# Antibody side chains against an I78 family peptidase inhibitor

Our target is an I78 family peptidase inhibitor from Pseudomonadaceae.

Target sequence: MSKPRCVVLLFVALFLAGCQWDPAATEAAGNMCDSQHVQHLLGRIATPQLLEQARELAGAQSARLLRPDQVVTLEHDSRRLNVHTDKDLKIQRLTCG

Starting antibody Fv, with VH and VL each numbered sequentially: VH: QVQLQESGPGLVKPSETLSLTCTVSGFSSSTLYIHWVRQAPGKGLEWLGVIYSEGLAYYNTPFTSRLTISVDTSKNQFSLKLSSVTAADTAVYYCARFFNSALDHWGQGTLVTVSS VL: EIVLTQSPDFQSVTPKEKVTITCRASQSVDILLHWYQQKPDQSPKLLIKHASTLQSGIPSRFSGSGSGTDFTLTINSLEAEDAATYYCQQTYDDITTFGQGTKLEIK

This is the structural model for those sequences.
Amino acid sequence: MSKPRCVVLLFVALFLAGCQWDPAATEAAGNMCDSQHVQHLLGRIATPQLLEQARELAGAQSARLLRPDQVVTLEHDSRRLNVHTDKDLKIQRLTCG
Amino acid sequence: QVQLQESGPGLVKPSETLSLTCTVSGFSSSTLYIHWVRQAPGKGLEWLGVIYSEGLAYYNTPFTSRLTISVDTSKNQFSLKLSSVTAADTAVYYCARFFNSALDHWGQGTLVTVSS
Amino acid sequence: EIVLTQSPDFQSVTPKEKVTITCRASQSVDILLHWYQQKPDQSPKLLIKHASTLQSGIPSRFSGSGSGTDFTLTINSLEAEDAATYYCQQTYDDITTFGQGTKLEIK
Repeated sequence: MSKPRCVVLLFVALFLAGCQWDPAATEAAGNMCDSQHVQHLLGRIATPQLLEQARELAGAQSARLLRPDQVVTLEHDSRRLNVHTDKDLKIQRLTCG
Repeated sequence: QVQLQESGPGLVKPSETLSLTCTVSGFSSSTLYIHWVRQAPGKGLEWLGVIYSEGLAYYNTPFTSRLTISVDTSKNQFSLKLSSVTAADTAVYYCARFFNSALDHWGQGTLVTVSS
Repeated sequence: EIVLTQSPDFQSVTPKEKVTITCRASQSVDILLHWYQQKPDQSPKLLIKHASTLQSGIPSRFSGSGSGTDFTLTINSLEAEDAATYYCQQTYDDITTFGQGTKLEIK
């Protein structure tokens, strides 16, 4: 069940709480990546165990490892944590996308 | 809902390669972290290694020369190969999902006996 | 390698009694210490993660505590079905390790 969109009910939503929580939007928001929570991992070695721990800390749906020579998708995914490493798997940058 | 099932031959001859498959189903995430753990009869749990479903693996130190963990992402199948086995490799072998910092789902285990 | 040492190795216990199992790490593992229950001929089952977080579906008589190097699993009123081997595990290090196990039997 989709809740009424606030745009359609804007004037009603301001006064009647008619803008209900959309289950699909709630699920998407619950999987949003926040890389601020994982910046303390800079300089660590990216093992599979650390990748999953980083995903959990960032609140992301998934995490991917990006090495300097790795071919990657160009698509943006706001629920994905990108763990950028050097050739020795040392974490250089953590971003969402 | 996550289900893991190990499969493979129950008997392997010494010096040969032990080969197992873990099939994972019932999950909603595209990314899996699968650990392999074994247990010799009457003994405790021994960690072998982990694989991230995009292919990065990490092994326990004693096994780095003999162990390969791999994944077929199109089938969500994870494989373990342990070369040059001896009777000391006789154990129940488990695969388990690593999620939110712990092994929250385990397969039923498969006994592999190394014997002539 | 981080070594986890459990105590005791074995304990014969009476139902309804309080049971305490300890796990000591050779170096700090923060709160990244987890407890598993394994009944005979079964796979391990996660009981507690992060030292103290009880998993869904696990009876409230189970609890965990500790941080750093010293951890405790407590069963506050032992039931017969709790006869099992209990393992601690640390995931702090890249090489995860298990304790040697604590076997509980019913008197």

The structures and binding effects here are all model predictions, so experiments could tell a different story.

## VH Y33N

We begin in CDR-H1, with the starting design as our template, and Y33N is predicted to bind worse. The tyrosine lies against P48, L51 and E52 on a target helix. With asparagine, no reliable pose emerges, so we can only infer that a short amide cannot cover the surface that the ring does.

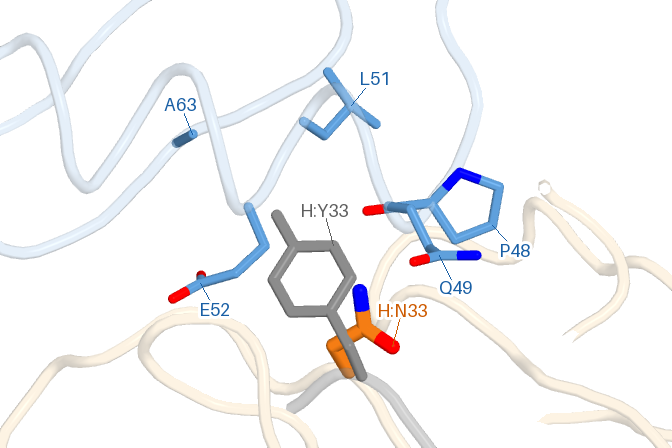
VH Y33N is shown near target P48, L51 and E52, with the old side chain gray, the new one orange and target residues blue. Here and below, any dashes link polar atoms that lie close in one sampled model; some don't hold up in repeat predictions, and the text doesn't count them.

## VL T91N

Over in CDR-L3, T91N is predicted to be neutral. The threonine rests on target Q49 and uses its backbone to hydrogen-bond to Q49 and Q53. Asparagine keeps the packing and the backbone bond to Q53, and trades the bond to Q49 for a second one to Q53.

Elsewhere, VL T96 gains a hydrogen bond to target Q49 and VH L56 reaches target L89, while VH Y52 loses its bond to target A63. These changes seem to cancel, and we keep the template.

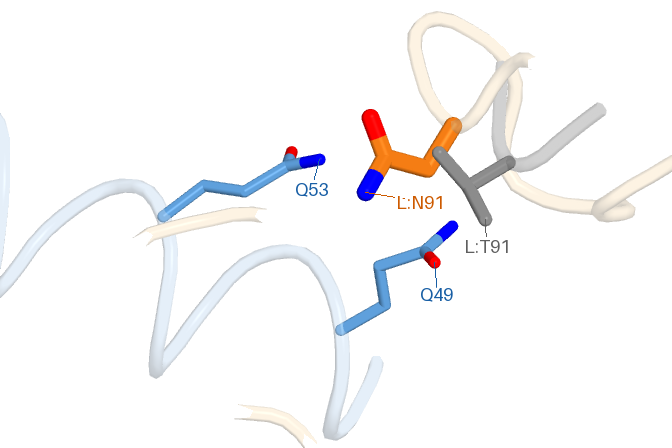
VL T91N appears beside target Q49 and Q53.

## VL T91P

Proline at the same position is disfavored by the calculation. This mutant has no dependable pose to inspect. Proline lacks a backbone NH and restricts the shape of a loop, so it plausibly disturbs the backbone that bonds to target Q49 and Q53.

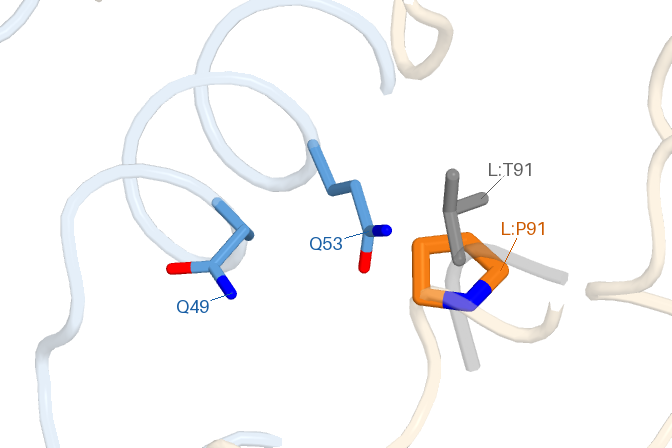
Target Q49 and Q53 are drawn with VL T91P.

## VL T91L

With leucine there, the antibody is predicted to bind far worse, and its placement is again uncertain. Compare the three substitutions: only the small, polar asparagine is tolerated. A larger hydrocarbon probably fits poorly beside the target's two glutamines, whose amides need hydrogen-bonding partners.

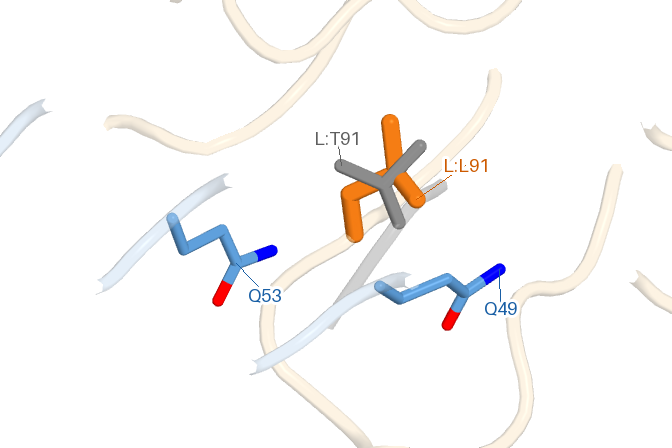
This view shows VL T91L with target Q49 and Q53.

## VH N100F

Moving to CDR-H3, the calculation disfavors N100F. The asparagine engages three charged target residues: its backbone bonds to E52, its side chain bonds to R55, and it leans on E56. The mutant cannot be placed with confidence, but a phenyl ring has no way to reproduce that side-chain hydrogen bond, which may account for the loss.

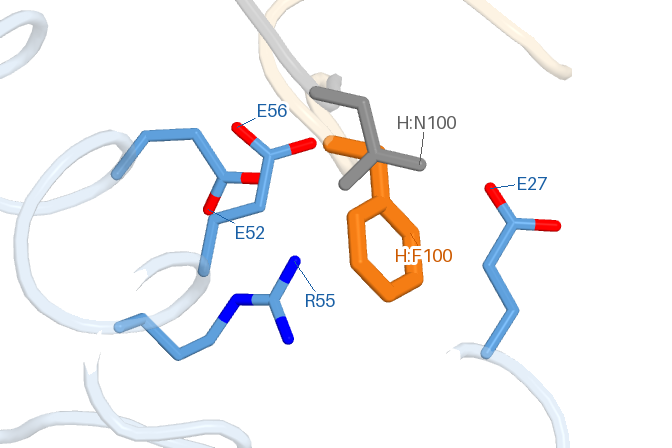
VH N100F is shown with target E27, E52, R55 and E56.

## VH N100L

N100L is predicted to be strongly deleterious, and it too yields no trustworthy pose. An aromatic and an aliphatic replacement both lose to asparagine. The likely lesson is that the charged patch of target E52, R55 and E56 prefers a polar partner.

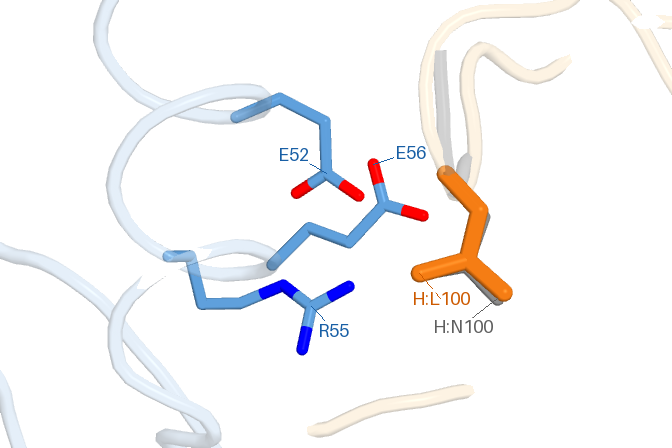
The VH N100L mutant is laid onto the template's pose beside target E52, R55 and E56.

## VH A57D

In CDR-H2, A57D is predicted to bind better. Alanine only grazes target P48, and the same goes for aspartate, so the contacts do not explain the gain. An effect on loop shape or overall charge is possible. We carry this mutation forward in our new template.

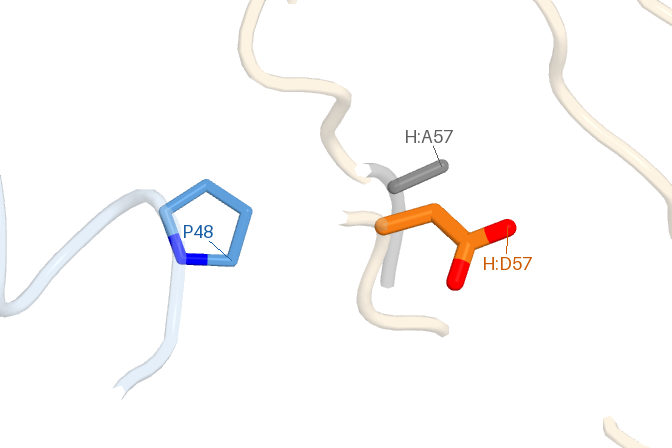
VH A57D is drawn with target P48.

## VH Y52W and VH D57P

Together, the CDR-H2 mutations Y52W and D57P are predicted to be deleterious. The tyrosine sits against target P48 and L51 and hydrogen-bonds to the backbone of A63. Tryptophan keeps L51 but otherwise shifts to R64 and L65, without that bond. The proline makes no lasting target contact, and VL K49 loses its salt bridge to target E56.

We have both enlarged a ring and removed a favorable aspartate, so we cannot assign the loss to either.

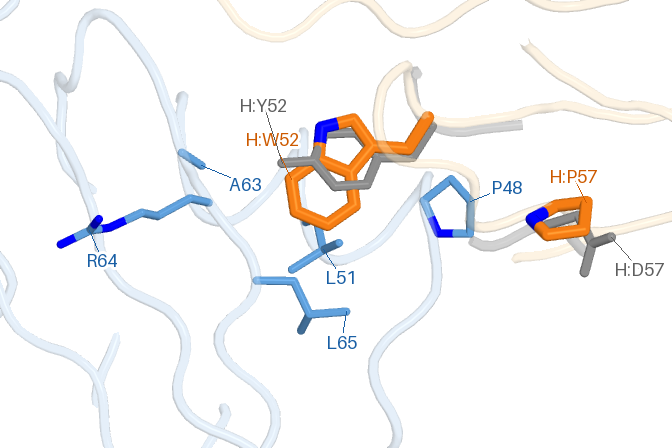
VH Y52W and D57P appear with target P48, L51, A63, R64 and L65.

## VH I51L

The I51L mutant, also in CDR-H2, is predicted to bind worse. Isoleucine has only a glancing contact with target P48, and leucine has no consistent contact at all. The salt bridge from VL K49 to target E56 also disappears. Perhaps moving the side-chain branch alters how the loop is supported, but the direct contacts tell us little.

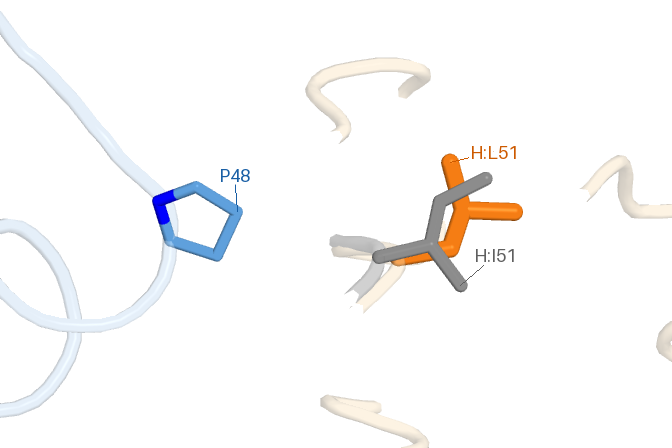
Target P48 is shown alongside VH I51L.

## VH F98W

Back in CDR-H3, F98W is disfavored by the calculation. Phenylalanine presses against target Q49 and E52, and tryptophan extends that footprint to P48. However, VH F99 comes away from target R55, and the bridge between VL K49 and target E56 is lost. The larger ring may gain its own contact by displacing other parts of the interface.

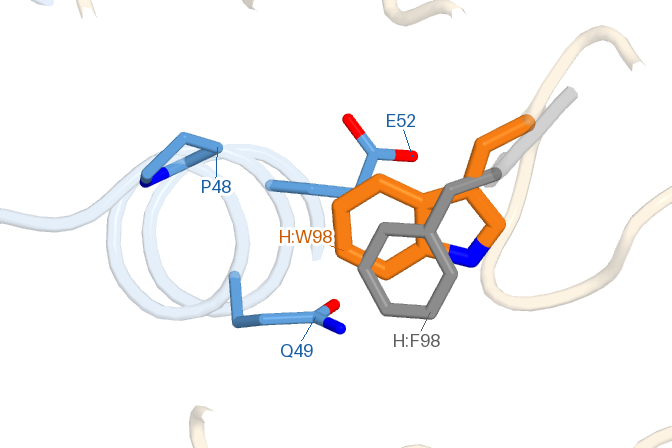
VH F98W is shown against target P48, Q49 and E52.

## VH Y58L and VL T91N

Pairing Y58L in CDR-H2 with T91N in CDR-L3 gives a mutant predicted to bind worse. The tyrosine covers target T47 and P48, whereas leucine just brushes P48. In VL, position 91 keeps its backbone bond to target Q53, but both it and VL D93 lose theirs to target Q49.

Since T91N alone is neutral in the starting design, suspicion falls on the missing ring, although this pair does not isolate it.

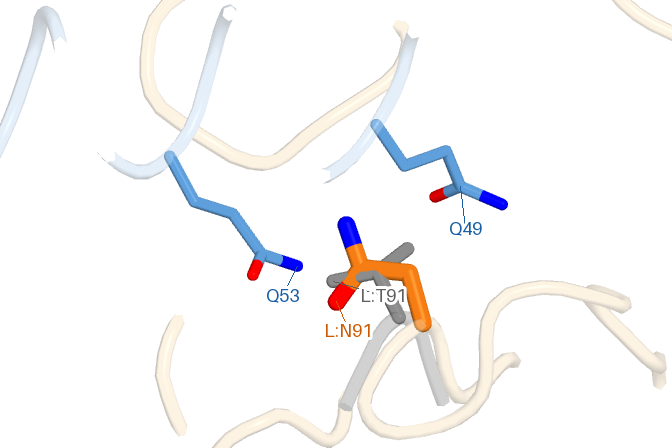
The VL T91N mutation of this pair is shown with target Q49 and Q53.

## VL Y92N

For Y92N in CDR-L3, predicted binding is essentially unchanged. Both side chains only skim target Q53, which suggests that this ring contributes little to the interface. The template keeps its tyrosine.

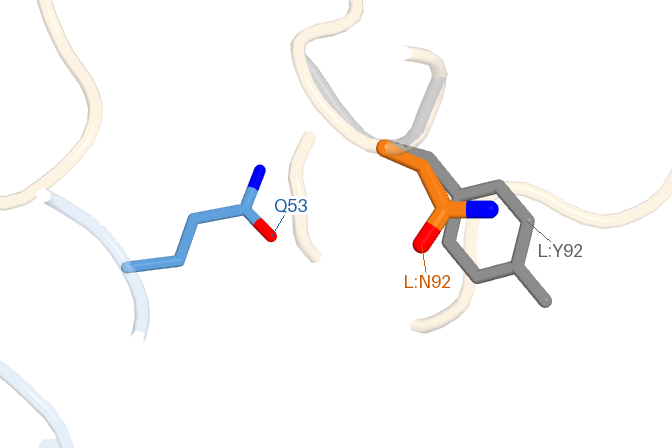
VL Y92N appears near target Q53, with the template laid onto the mutant's pose.

## VH F99Y

The calculation is indifferent to F99Y in CDR-H3. Either ring lies against target R55, and the added hydroxyl picks up no evident partner on the target. We stay with phenylalanine.

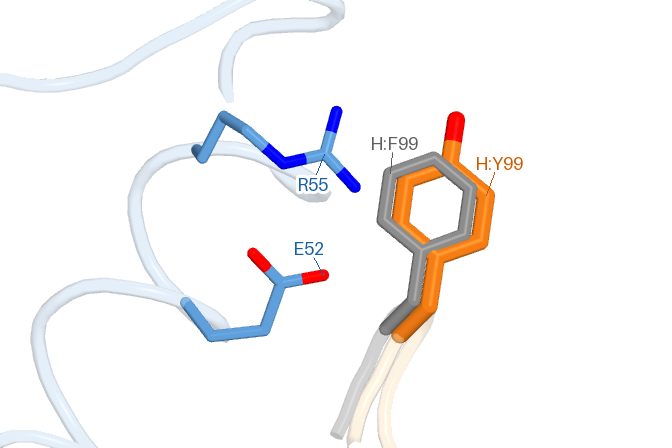
VH F99Y is drawn beside target E52 and R55.

## VH Y33R

Returning to CDR-H1, Y33R is predicted to bind far worse. You might expect arginine to pair with target E52, but no credible pose results. Remember that the tyrosine also covers the nonpolar P48 and L51 of the target. With both asparagine and arginine disfavored, a broad aromatic face seems to be what matters here.

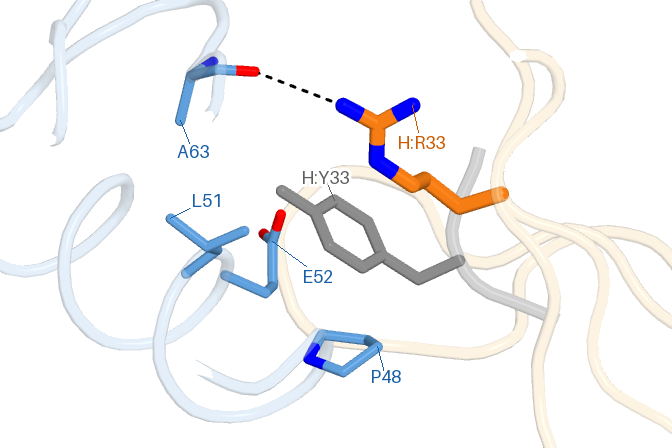
Target P48, L51, E52 and A63 are shown around VH Y33R.

## VH Y58D

Y58D in CDR-H2 is predicted to be deleterious. The ring's packing against target T47 and P48 dwindles to marginal contact with aspartate. As with leucine in the earlier pair, the smaller side chain probably leaves this surface at the start of the target helix poorly covered.

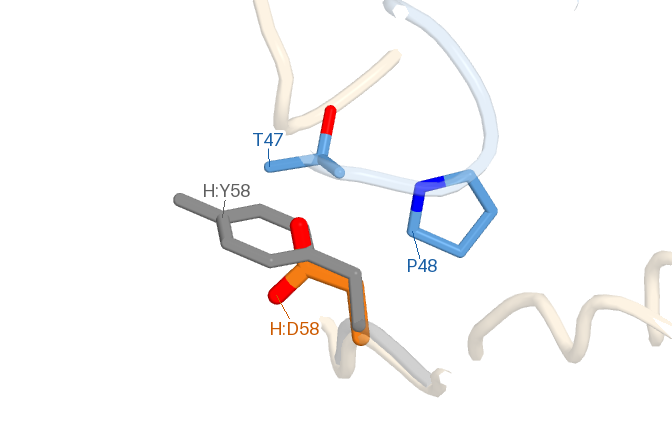
VH Y58D appears with target T47 and P48.

## VH T31N and VH Y52D

The combination of T31N in CDR-H1 and Y52D in CDR-H2 is favored by the calculation. Threonine hardly reaches target A63, while asparagine settles against S62 on the same strand. The aspartate gives up the tyrosine's bond to the target A63 backbone and most of its contact with P48 and L51.

The effects spread further. VH F98 gains packing against target Q53, and VL T91 against target Q49. VL D94 exchanges a hydrogen bond to target T47 for a salt bridge to R44, while VH F99 leaves target R55. The antibody may be seating itself a little differently, and neither mutation can take the credit alone. Both join A57D in the template.

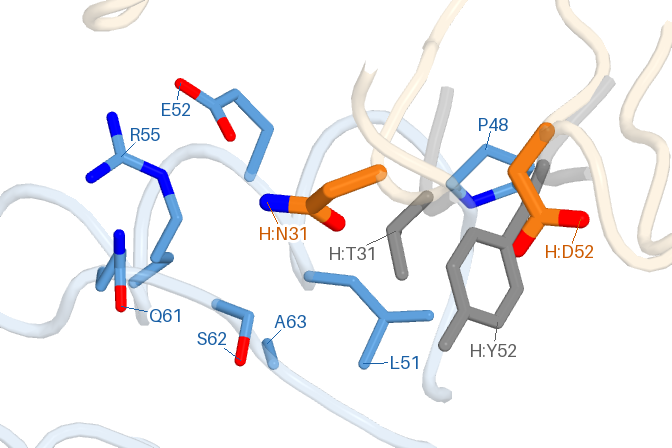
VH T31N and Y52D are shown with target residues including P48, L51, S62 and A63.

## VH F98M

In CDR-H3, F98M is predicted to be beneficial. Phenylalanine in this template contacts target Q49, E52 and Q53, and methionine retains the first two. Target E56 loses its salt bridge to VL K49 but gains a hydrogen bond from VL H50. VL D94 recovers its bond to target T47, while VL T91 loses both its bond and its packing with target Q49.

Given that tryptophan is disfavored here, a slimmer, more flexible side chain may simply fit the helix better. We keep the methionine.

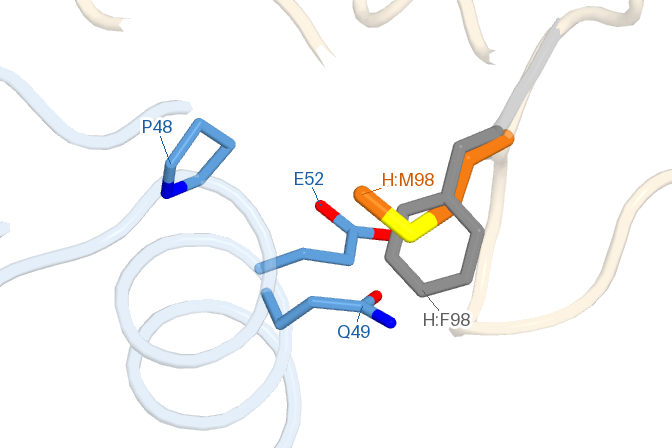
VH F98M is shown near target P48, Q49 and E52, with the template laid onto the mutant's pose.

## VH T31N, Y52D, A57D and F98M together

The best design in the series carries these four VH mutations and an unchanged VL. It is predicted to bind far better than the starting design, and its interface is modelled with confidence.

Final sequence: VH: QVQLQESGPGLVKPSETLSLTCTVSGFSSSNLYIHWVRQAPGKGLEWLGVIDSEGLDYYNTPFTSRLTISVDTSKNQFSLKLSSVTAADTAVYYCARMFNSALDHWGQGTLVTVSS VL: EIVLTQSPDFQSVTPKEKVTITCRASQSVDILLHWYQQKPDQSPKLLIKHASTLQSGIPSRFSGSGSGTDFTLTINSLEAEDAATYYCQQTYDDITTFGQGTKLEIK

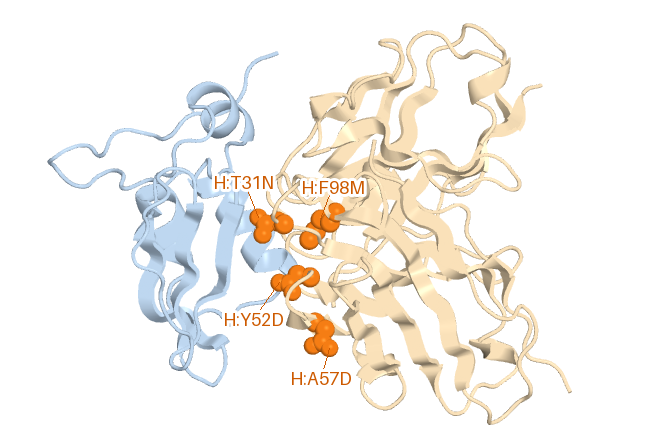
The whole final complex is shown with the target pale blue, the antibody pale orange and the side chains of VH T31N, Y52D, A57D and F98M as orange spheres.

So what does this target want? The predictions favor nonpolar packing at the start of its helix, around P48. That means aromatic rings at VH 33 and VH 58, supported by VH V50 and L56. At VH 98, against target Q49 and E52, they favor flexible methionine over a bulky ring.

Further along the helix, they favor polar partners. VH N100 bonds to target E52 and R55, VH S101 and VL H50 bond to target E56, and a small polar residue at VL 91 offers its backbone to target Q53. Aspartate is favored at VH 57 for reasons the contacts leave open. VH N31 and D52 are favored as a pair, with the asparagine bonding to the target A63 backbone in the final model.

The changes to avoid, by these predictions, are removing the rings at VH 33 and 58, putting hydrophobic side chains at VH 100, placing leucine or proline at VL 91, and enlarging VH 98 to tryptophan. Even the exchange of isoleucine for leucine at VH 51 is disfavored, so a position with little target contact is not necessarily free to change.